# Lab notebook: a three-helix minibinder against HPr

A single tyrosine stands out in this site. It is the only one there, its broad ring exposed on a helix next to a glutamate and an asparagine, with a greasy patch of isoleucine and leucines close by. A binder has to satisfy both the polar helix and the oily patch.

The target is the phosphocarrier protein HPr from Paenibacillus, which in bacteria relays phosphate during sugar uptake. Every structure here is a computer model, and every reported effect on binding is likewise computed, not measured in an experiment.

Target sequence: MLKRSYTLLDPDGLHARPANELVYTAGRYLDCALFAEFDGRRVTLHSILGFLTLTARQGGVLTVTADGPNEIEALDALQAVIEREGIGQLIEAS

Starting binder: DDDDEEEIIMEERFERLIRKVRKILQDDDSEEEIEELLDMLERMEKIFEKIEKDGKHDDDFREEIEHWLYLFKQMAKEARQILDDD

Predicted starting complex, target first:
């Protein structure tokens, strides 16, 4: 099990286009359990309606968890979307 | 370019759909609102399917339409399951 956390930068939060791209990307890794968590609410990235119930806001922390086959590759793919779409910035341990 | 303007309009339609979905899901347990969501998704599917069949657009735009149609179908599948679980 691996997880990465991001500070949300987008003033509109997880609006429709970024949300679509994240769920679509997660769909490439159906054998891997993928979750998103914000503000104490955790949902699977394999459910678009579930994911849309996250009311993620700019300045908050989005945590993505992967557990299963290809979990590193799945997290890398999701991170690429998060950064490419300007959604958030990885919180690195220092 | 006309494709860029059409893409912007489609993104605006998506954002309105997502806001409606969030409102419905936050209100919770309303079968009537979920049925309205299904009707809206069906109309969106028909609109985007017509755009896809039109053949006037390049391959990148058509691929994006396919991704959005995938999303609509998944939303509808999940919404129907919510109704069936009652």
């Amino acid at each position: 099990m691996l997880k990465r956390s991001y500070t949300l930068l987008d003033p509109d939060g997880l609006h429709a286009r970024p949300a679509n791209e994240l769920v679509y990307t997660a769909g490439r890794y159906l054998d891997c359990a993928l979750f998103a968590e914000f503000d104490g609410r955790r949902v699977t990235l394999h459910s678009i309606l579930g994911f849309l119930t996250l009311t993620a806001r700019q300045g908050g922390v989005l945590t993505v968890t992967a557990d299963g086959p290809n979990e590193i590759e799945a997290l890398d793919a999701l991170q690429a979307v998060i950064e490419r779409e300007g959604i958030g910035q990885l919180i690195e341990a220092s | 370019d006309d494709d860029d303007e059409e893409e912007i309009i489609m993104e605006e339609r998506f954002e309105r759909l997502i806001r409606k979905v969030r409102k419905i899901l936050q209100d919770d347990d309303s079968e009537e609102e979920i049925e309205e969501l299904l009707d809206m998704l069906e109309r969106m599917e028909k609109i985007f399917e017509k755009i896809e069949k039109d053949g006037k657009h390049d391959d990148d735009f058509r691929e994006e339409i396919e991704h959005w149609l995938y999303l609509f179908k998944q939303m509808a599948k999940e919404a129907r399951q919510i109704l069936d679980d009652d």

The tyrosine is the target's Y24, its neighbors are E21 and N20, and the oily patch includes I48, L49 and L52. The binder is a bundle of three helices. In the starting model, helices 1 and 3 make the contacts: F14, I18, V21 and L25 on helix 1 cover A16, L49, L52 and T53, while H67, Y70, L71, M75 and E78 on helix 3 run along N20, Y24 and the stretch from S47 to L49. The starting binder is the first running best.

## L71N

Binding to the target after L71N: much improved, by prediction. The mutant becomes the running best. Residue 71 is on the binder's helix 3, where the leucine lies against the target's N20 and I48. The asparagine's side chain hydrogen-bonds to both the backbone and the side chain of N20, and still touches I48 as well as Y24. The likely reason is polarity: asparagine can pair with N20, and leucine cannot.

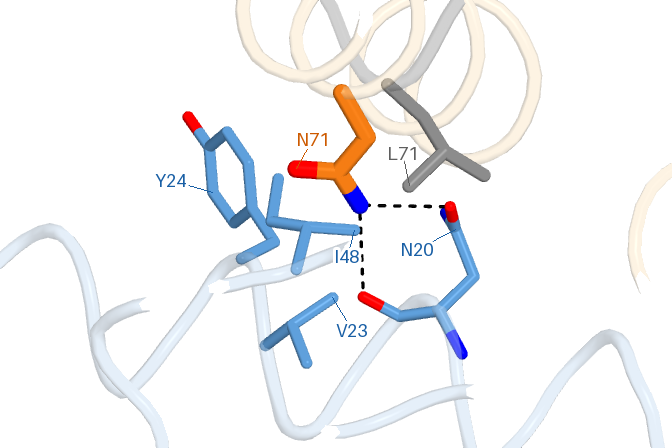
Close-up of L71N, with the old side chain in gray, the new one in orange and the target's N20, V23, Y24 and I48 in blue. Only one of the repeated predictions is pictured each time, with dashes for its possible hydrogen bonds; the text counts only contacts that most of the models share.

## H67Y

Entry for H67Y: relative to the running best, predicted binding deteriorates sharply, so the mutation is dropped. H67, on helix 3, hydrogen-bonds to the target's E21 and rests against E21 and Y24. Y67 still rests against both but loses the hydrogen bond. Tyrosine, bulkier and uncharged, is probably a poorer partner for the acidic E21. A new salt bridge from the binder's E11 to R17 does not make up for it.

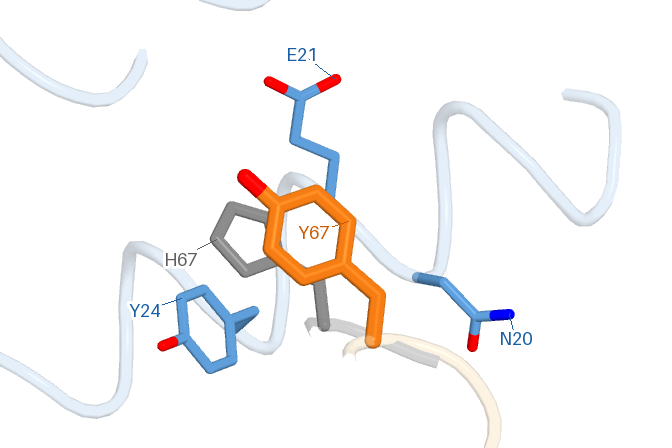
Close-up of H67Y, with the target's N20, E21 and Y24.

## E7D, W68E and I82F

Introducing E7D, W68E and I82F together is predicted to lower binding to the target by a large margin, and the running best stands. Before the change, E7 on helix 1 forms a salt bridge with the target's R17, W68 on helix 3 covers A16, R17 and N20, and I82, further along helix 3, only grazes L49. The mutant's placement is too uncertain for its new contacts to be read. Swapping a broad aromatic for a charge at 68 may contribute, but nothing here separates the three mutations.

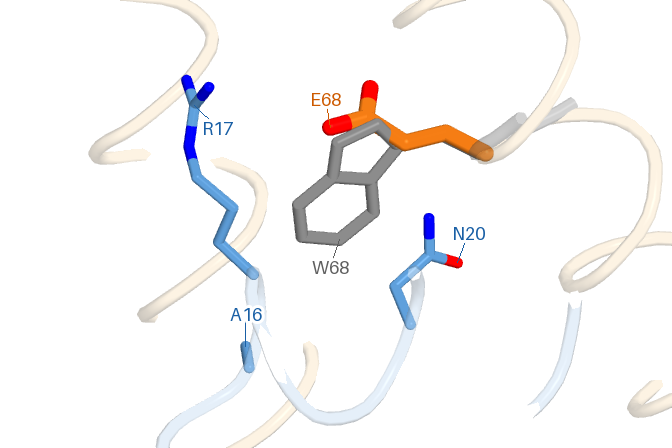
Close-up of W68E, with the target's A16, R17 and N20.

## L37Y

Binding by the L37Y mutant is predicted to trail that of the running best by a wide margin, and the leucine stays. L37 is on helix 2, which has little to do with the target, and it leans on L49. Y37 hardly reaches that residue, and small contacts from F14, N71 and Q74 disappear too. These losses look minor for so large a drop. Tyrosine's extra size may simply suit the position badly, but the contacts don't settle it.

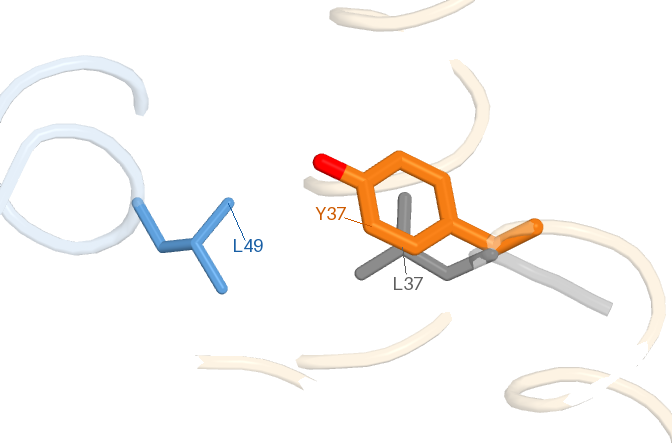
Close-up of L37Y, with the target's L49.

## E7L, E64D and E78Q

E7L, E64D and E78Q, when placed together in the running best, are predicted to shift binding to the target unfavorably, and they are not kept. L7 gives up the salt bridge to the target's R17. D64, on helix 3, gains one to R17 but sits near the like-charged E21. E78, also on helix 3, hydrogen-bonds to S47 and to the backbone of I48 and L49; Q78 keeps only its contact with L49. Losing the charge at 78 is a plausible cause, though the three changes can't be told apart.

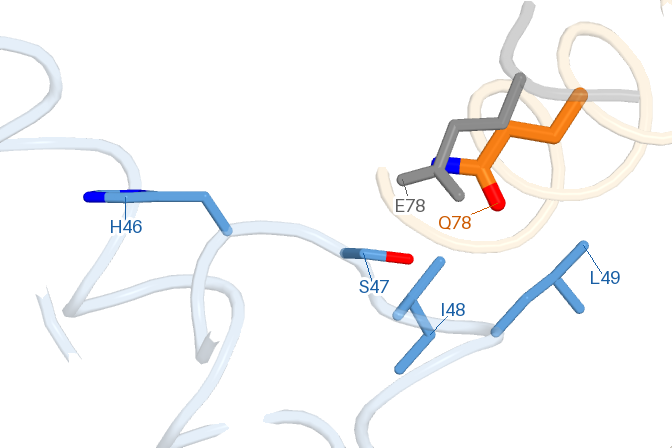
Close-up of E78Q, with the target's H46, S47, I48 and L49.

## E64A

As a result of E64A, predicted affinity holds, and the running best is unchanged. E64 lies along the target's R17, whereas the short A64 reaches nothing on the target. Meanwhile the binder's F14 picks up a contact with N20. The simplest inference is that E64's contact with R17 contributes little.

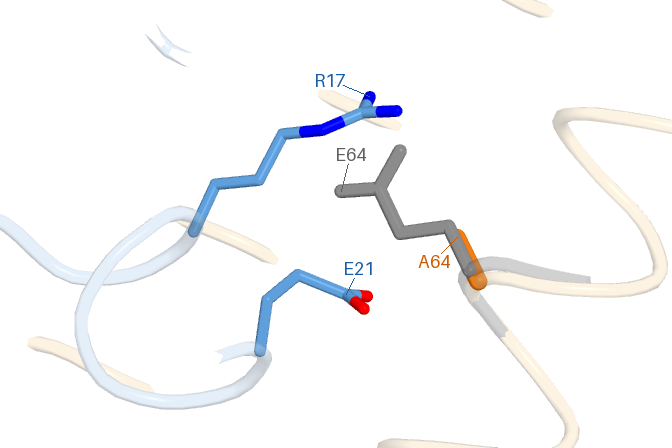
Close-up of E64A, with the target's R17 and E21.

## E78D

Binding to the target after E78D: much reduced, by prediction, so E78 remains. The mutation keeps the negative charge but shortens the side chain. D78 still touches the target's L49, yet the hydrogen bonds to S47 and to the backbone of I48 and L49 are gone. Aspartate is probably too short to make them from this position. Small shifts in F14, V21, L37 and N71 accompany the change.

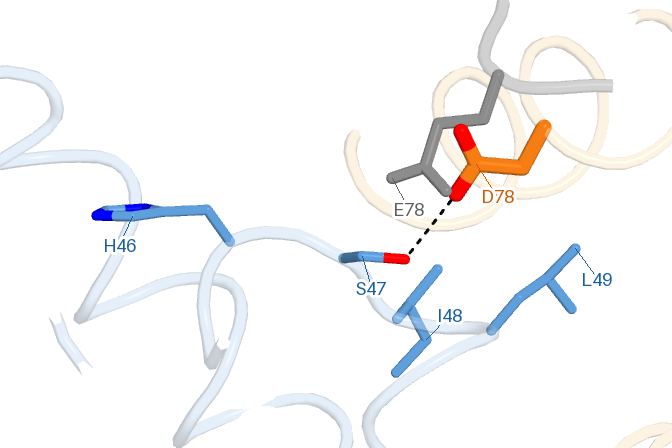
Close-up of E78D, with the target's H46, S47, I48 and L49.

## H67K

Entry for H67K: relative to the running best, predicted binding persists about unchanged, and the histidine is retained for now. K67 still lies against the target's E21 and Y24, and a salt bridge to E21 replaces the hydrogen bond. Lysine's positive charge suits the acidic E21, which may be why the exchange costs nothing. Elsewhere, E64 loses its contact with R17 and F14 gains one with N20.

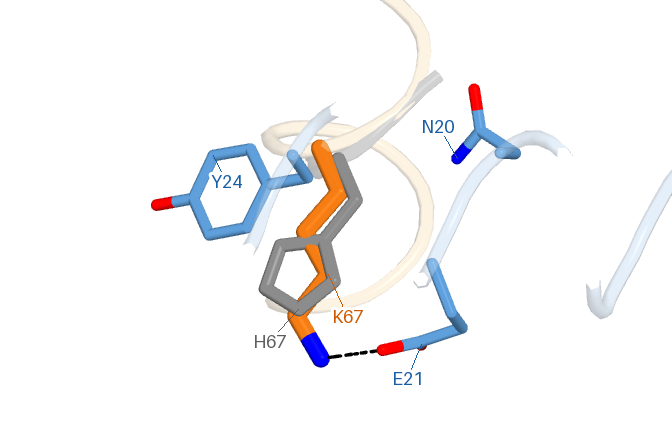
Close-up of H67K, with the target's N20, E21 and Y24.

## V21F, E64A and W68Y

Introducing V21F, E64A and W68Y together is predicted to lower binding to the target severely, and none is carried forward. V21, on helix 1, sits against the target's L49; E64 touches R17; W68 covers A16, R17 and N20. The model does not place this mutant reliably, so its contacts can't be compared. E64A is harmless alone, which leaves V21F, W68Y or the combination under suspicion. Phenylalanine's bulk at 21 is one possible cause.

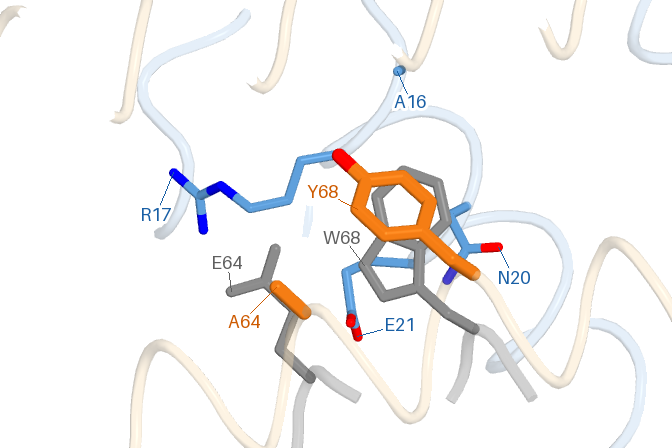
Close-up of W68Y and E64A, with the mutant laid onto the earlier design's pose and the target's A16, R17, N20 and E21 shown.

## W68S

Binding by the W68S mutant is predicted to resemble that of the running best, which stays in place. The tryptophan's broad contact with the target's A16, R17 and N20 gives way to one hydrogen bond from S68 to N20. The binder's E11 also gains a hydrogen bond to H15, and F14 moves from L52 to N20. A small polar side chain that can pair with N20 may offset the lost surface.

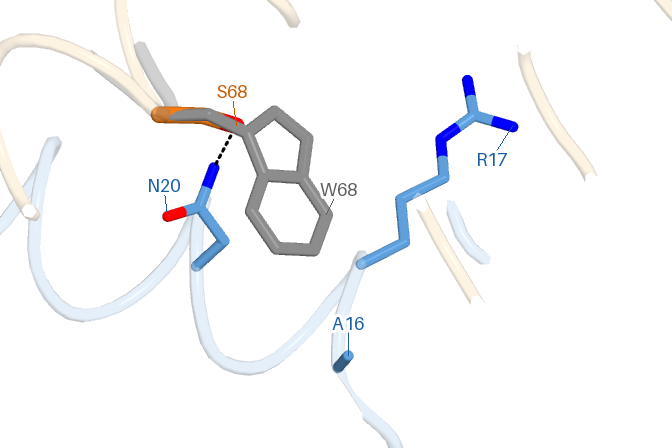
Close-up of W68S, with the target's A16, R17 and N20.

## R22G

R22G, when placed in the running best, is predicted to shift binding to the target strongly and unfavorably, so the arginine is kept. From helix 1, the side chain of R22 hydrogen-bonds to the backbone of the target's L52 and L54. Glycine has no side chain with which to replace those bonds, the likely reason for the drop. Contacts from L37, N71 and Q74 are lost as well.

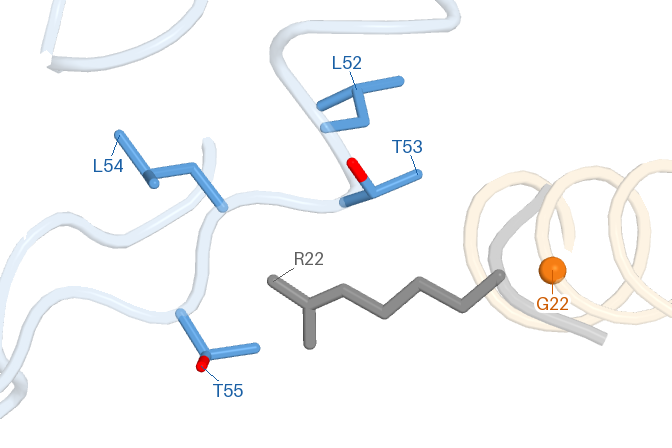
Close-up of R22G, with the target's L52, T53, L54 and T55.

## M75T

As a result of M75T, predicted affinity decreases greatly, and the methionine stays. On helix 3, M75 spans the target's I48, L49 and L52; T75 reaches only L49. Threonine is shorter and more polar, so it probably covers this oily patch poorly. The damage extends to helix 1, where E15 loses its contacts with A16 and R22 loses its hydrogen bond to the backbone of L52.

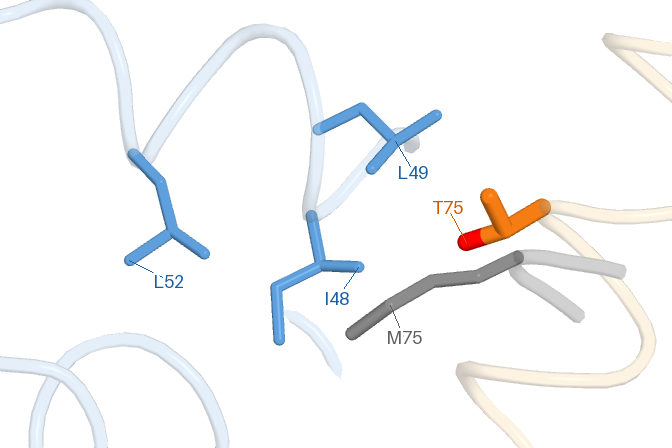
Close-up of M75T, with the target's I48, L49 and L52.

## Q74L

Binding to the target after Q74L: improved, by prediction. The mutant, which also carries L71N, becomes the running best. Residue 74 is on helix 3, and both glutamine and leucine rest against the target's I48. Leucine is the more natural neighbor for an oily isoleucine, which may account for the gain. Around it, V21 moves from L49 to L52, F14 from L52 to N20, R22 gains a hydrogen bond to the backbone of L14, and L37 lets go of L49.

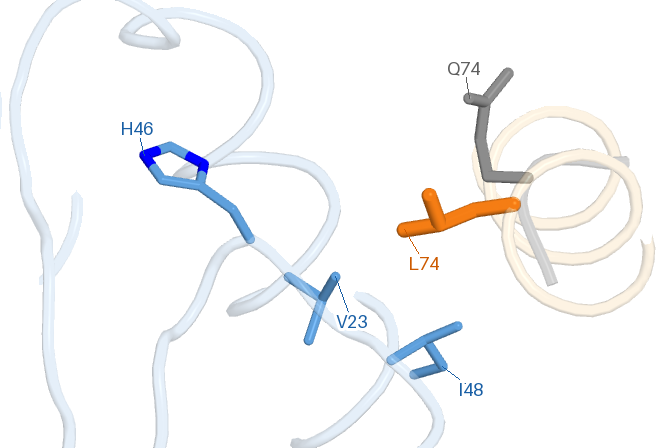
Close-up of Q74L, with the target's V23, H46 and I48.

## D2M, V21L and H67K

Entry for D2M, V21L and H67K together: relative to the running best, predicted binding deteriorates, and all three are set aside. Residue 2, near the start of helix 1, touches nothing on the target before or after. L21 reaches L49 as well as L52. K67 forms its salt bridge with E21 but also comes near the like-charged R84. E64 loses its salt bridge to R17, and N71 its packing against N20 and V23. These losses may matter, but no single mutation can be blamed.

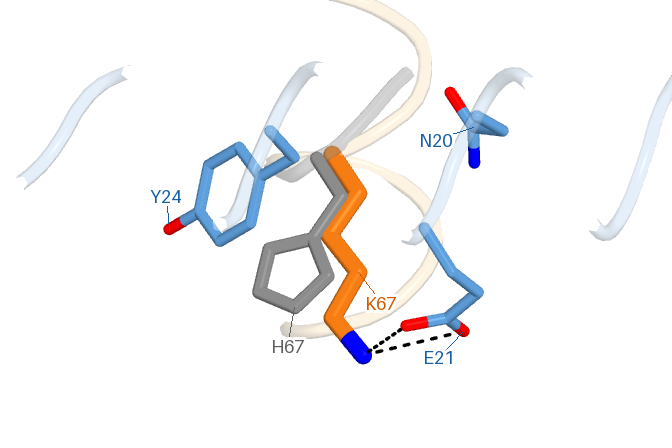
Close-up of H67K, with the target's N20, E21 and Y24.

## N71Y

Introducing N71Y is predicted to lower binding to the target by a large margin, so the asparagine remains. N71 hydrogen-bonds to the backbone and side chain of the target's N20, and also touches V23 and I48. The mutant has no dependable placement, so nothing can be said of Y71's own contacts. Tyrosine is much larger than asparagine and probably does not fit the same space.

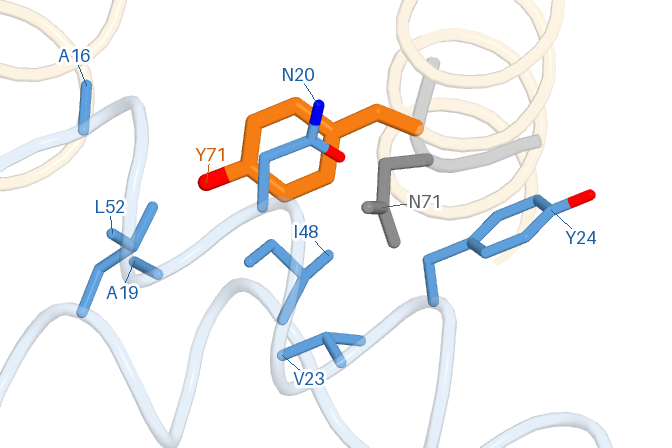
Close-up of N71Y, with the target's A16, A19, N20, V23, Y24, I48 and L52.

## H67K, W68Y and D84A

Binding by the mutant with H67K, W68Y and D84A is predicted to surpass that of the running best, and all three are carried forward. K67 exchanges a hydrogen bond to the target's E21 for a salt bridge, though it lies near R84. Y68 rests against N20 as W68 does, and residue 84, near the end of helix 3, touches nothing either way. R22 gains a hydrogen bond to the backbone of L54, and Y70 a contact with V23. E64 and N71 lose contacts, so the picture is mixed, and the credit can't be divided.

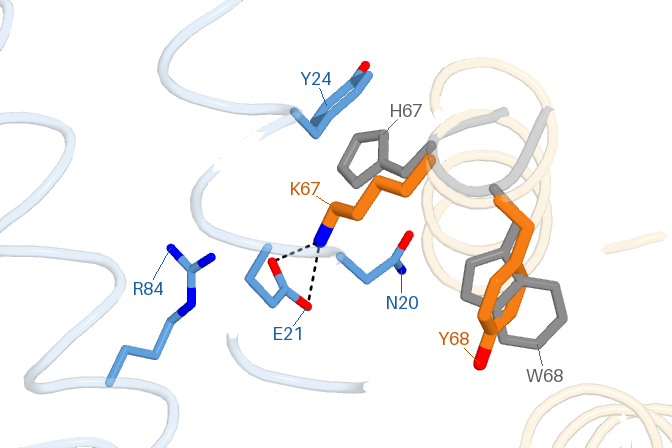
Close-up of H67K and W68Y, with the target's N20, E21, Y24 and R84.

## V21L

V21L, when placed in the running best, is predicted to shift binding to the target unfavorably, and valine is kept. V21 touches the target's L52, while L21 touches both L52 and L49. The contacts alone would suggest a gain, so they don't explain the result. The extra bulk may crowd this part of helix 1.

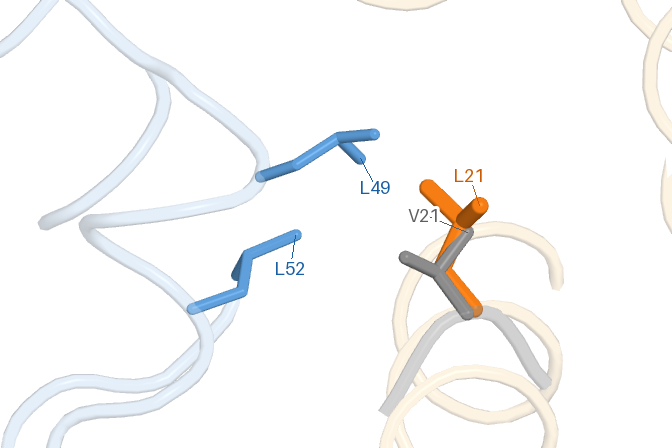
Close-up of V21L, with the target's L49 and L52.

## E78R

As a result of E78R, predicted affinity decreases greatly, and the glutamate stays. E78 hydrogen-bonds to the target's S47 and to the backbone of I48 and L49. The mutant's placement is unreliable, so R78's contacts are unknown. Reversing the charge probably removes what made glutamate suitable here.

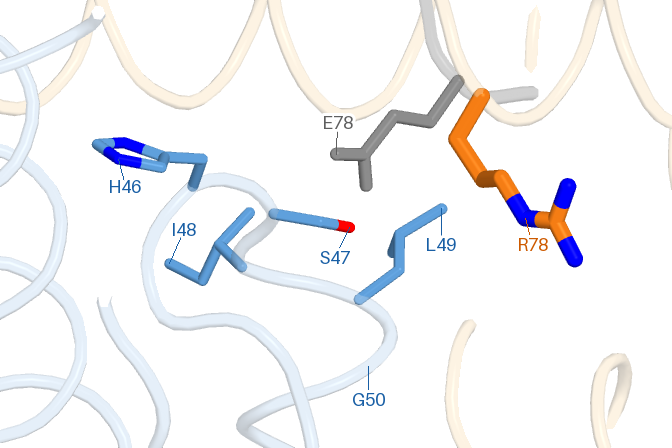
Close-up of E78R, with the target's H46, S47, I48, L49 and G50.

## The final design

The overall best is the running best that remains, carrying L71N, Q74L, H67K, W68Y and D84A. It is predicted to bind far better than the starting binder.

Final design: DDDDEEEIIMEERFERLIRKVRKILQDDDSEEEIEELLDMLERMEKIFEKIEKDGKHDDDFREEIEKYLYNFKLMAKEARQILADD

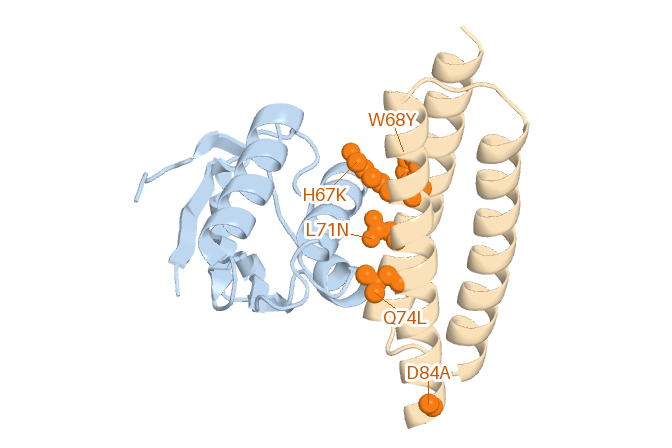
The whole final complex, with the target in pale blue, the binder in pale orange and the side chains that differ from the start as orange spheres.

## What this target wants from a binder

The predictions favor a helix 3 that changes character along its length. Facing E21 and Y24, position 67 wants a side chain that can pair with an acid: histidine and lysine serve about equally well when exchanged alone, and tyrosine does not. Position 71 wants a compact polar residue that can hydrogen-bond to N20, as asparagine does; leucine is weaker there and tyrosine much worse. Over the oily patch, leucine at 74 and the long methionine at 75 suit I48 and L49.

Position 78 is the most exacting. Glutamate has both the length and the charge for S47 and the nearby backbone; aspartate and arginine each fail alone, and glutamine appears only in a losing group. On helix 1, R22 should keep its side chain for the backbone beyond the patch, and V21 is best left as valine, since leucine costs binding despite touching more. F14, I18 and L25 supply oily contacts but are never varied.

Some positions are forgiving or unresolved. Serine can replace W68 at no clear cost, and tyrosine appears in both a winning and a losing group. E64 can become alanine without loss. E7 changes only in groups, so the worth of its salt bridge is unknown. L37 is best left alone, although its touch on L49 is dispensable: Q74L improves the prediction without it.

What to avoid, then, is bulk at 21 and 71, shortened side chains at 75 and 78, a reversed charge at 78, and the loss of the arginine at 22. Counting contacts is not enough; what matters more is whether each side chain suits the part of the target it faces.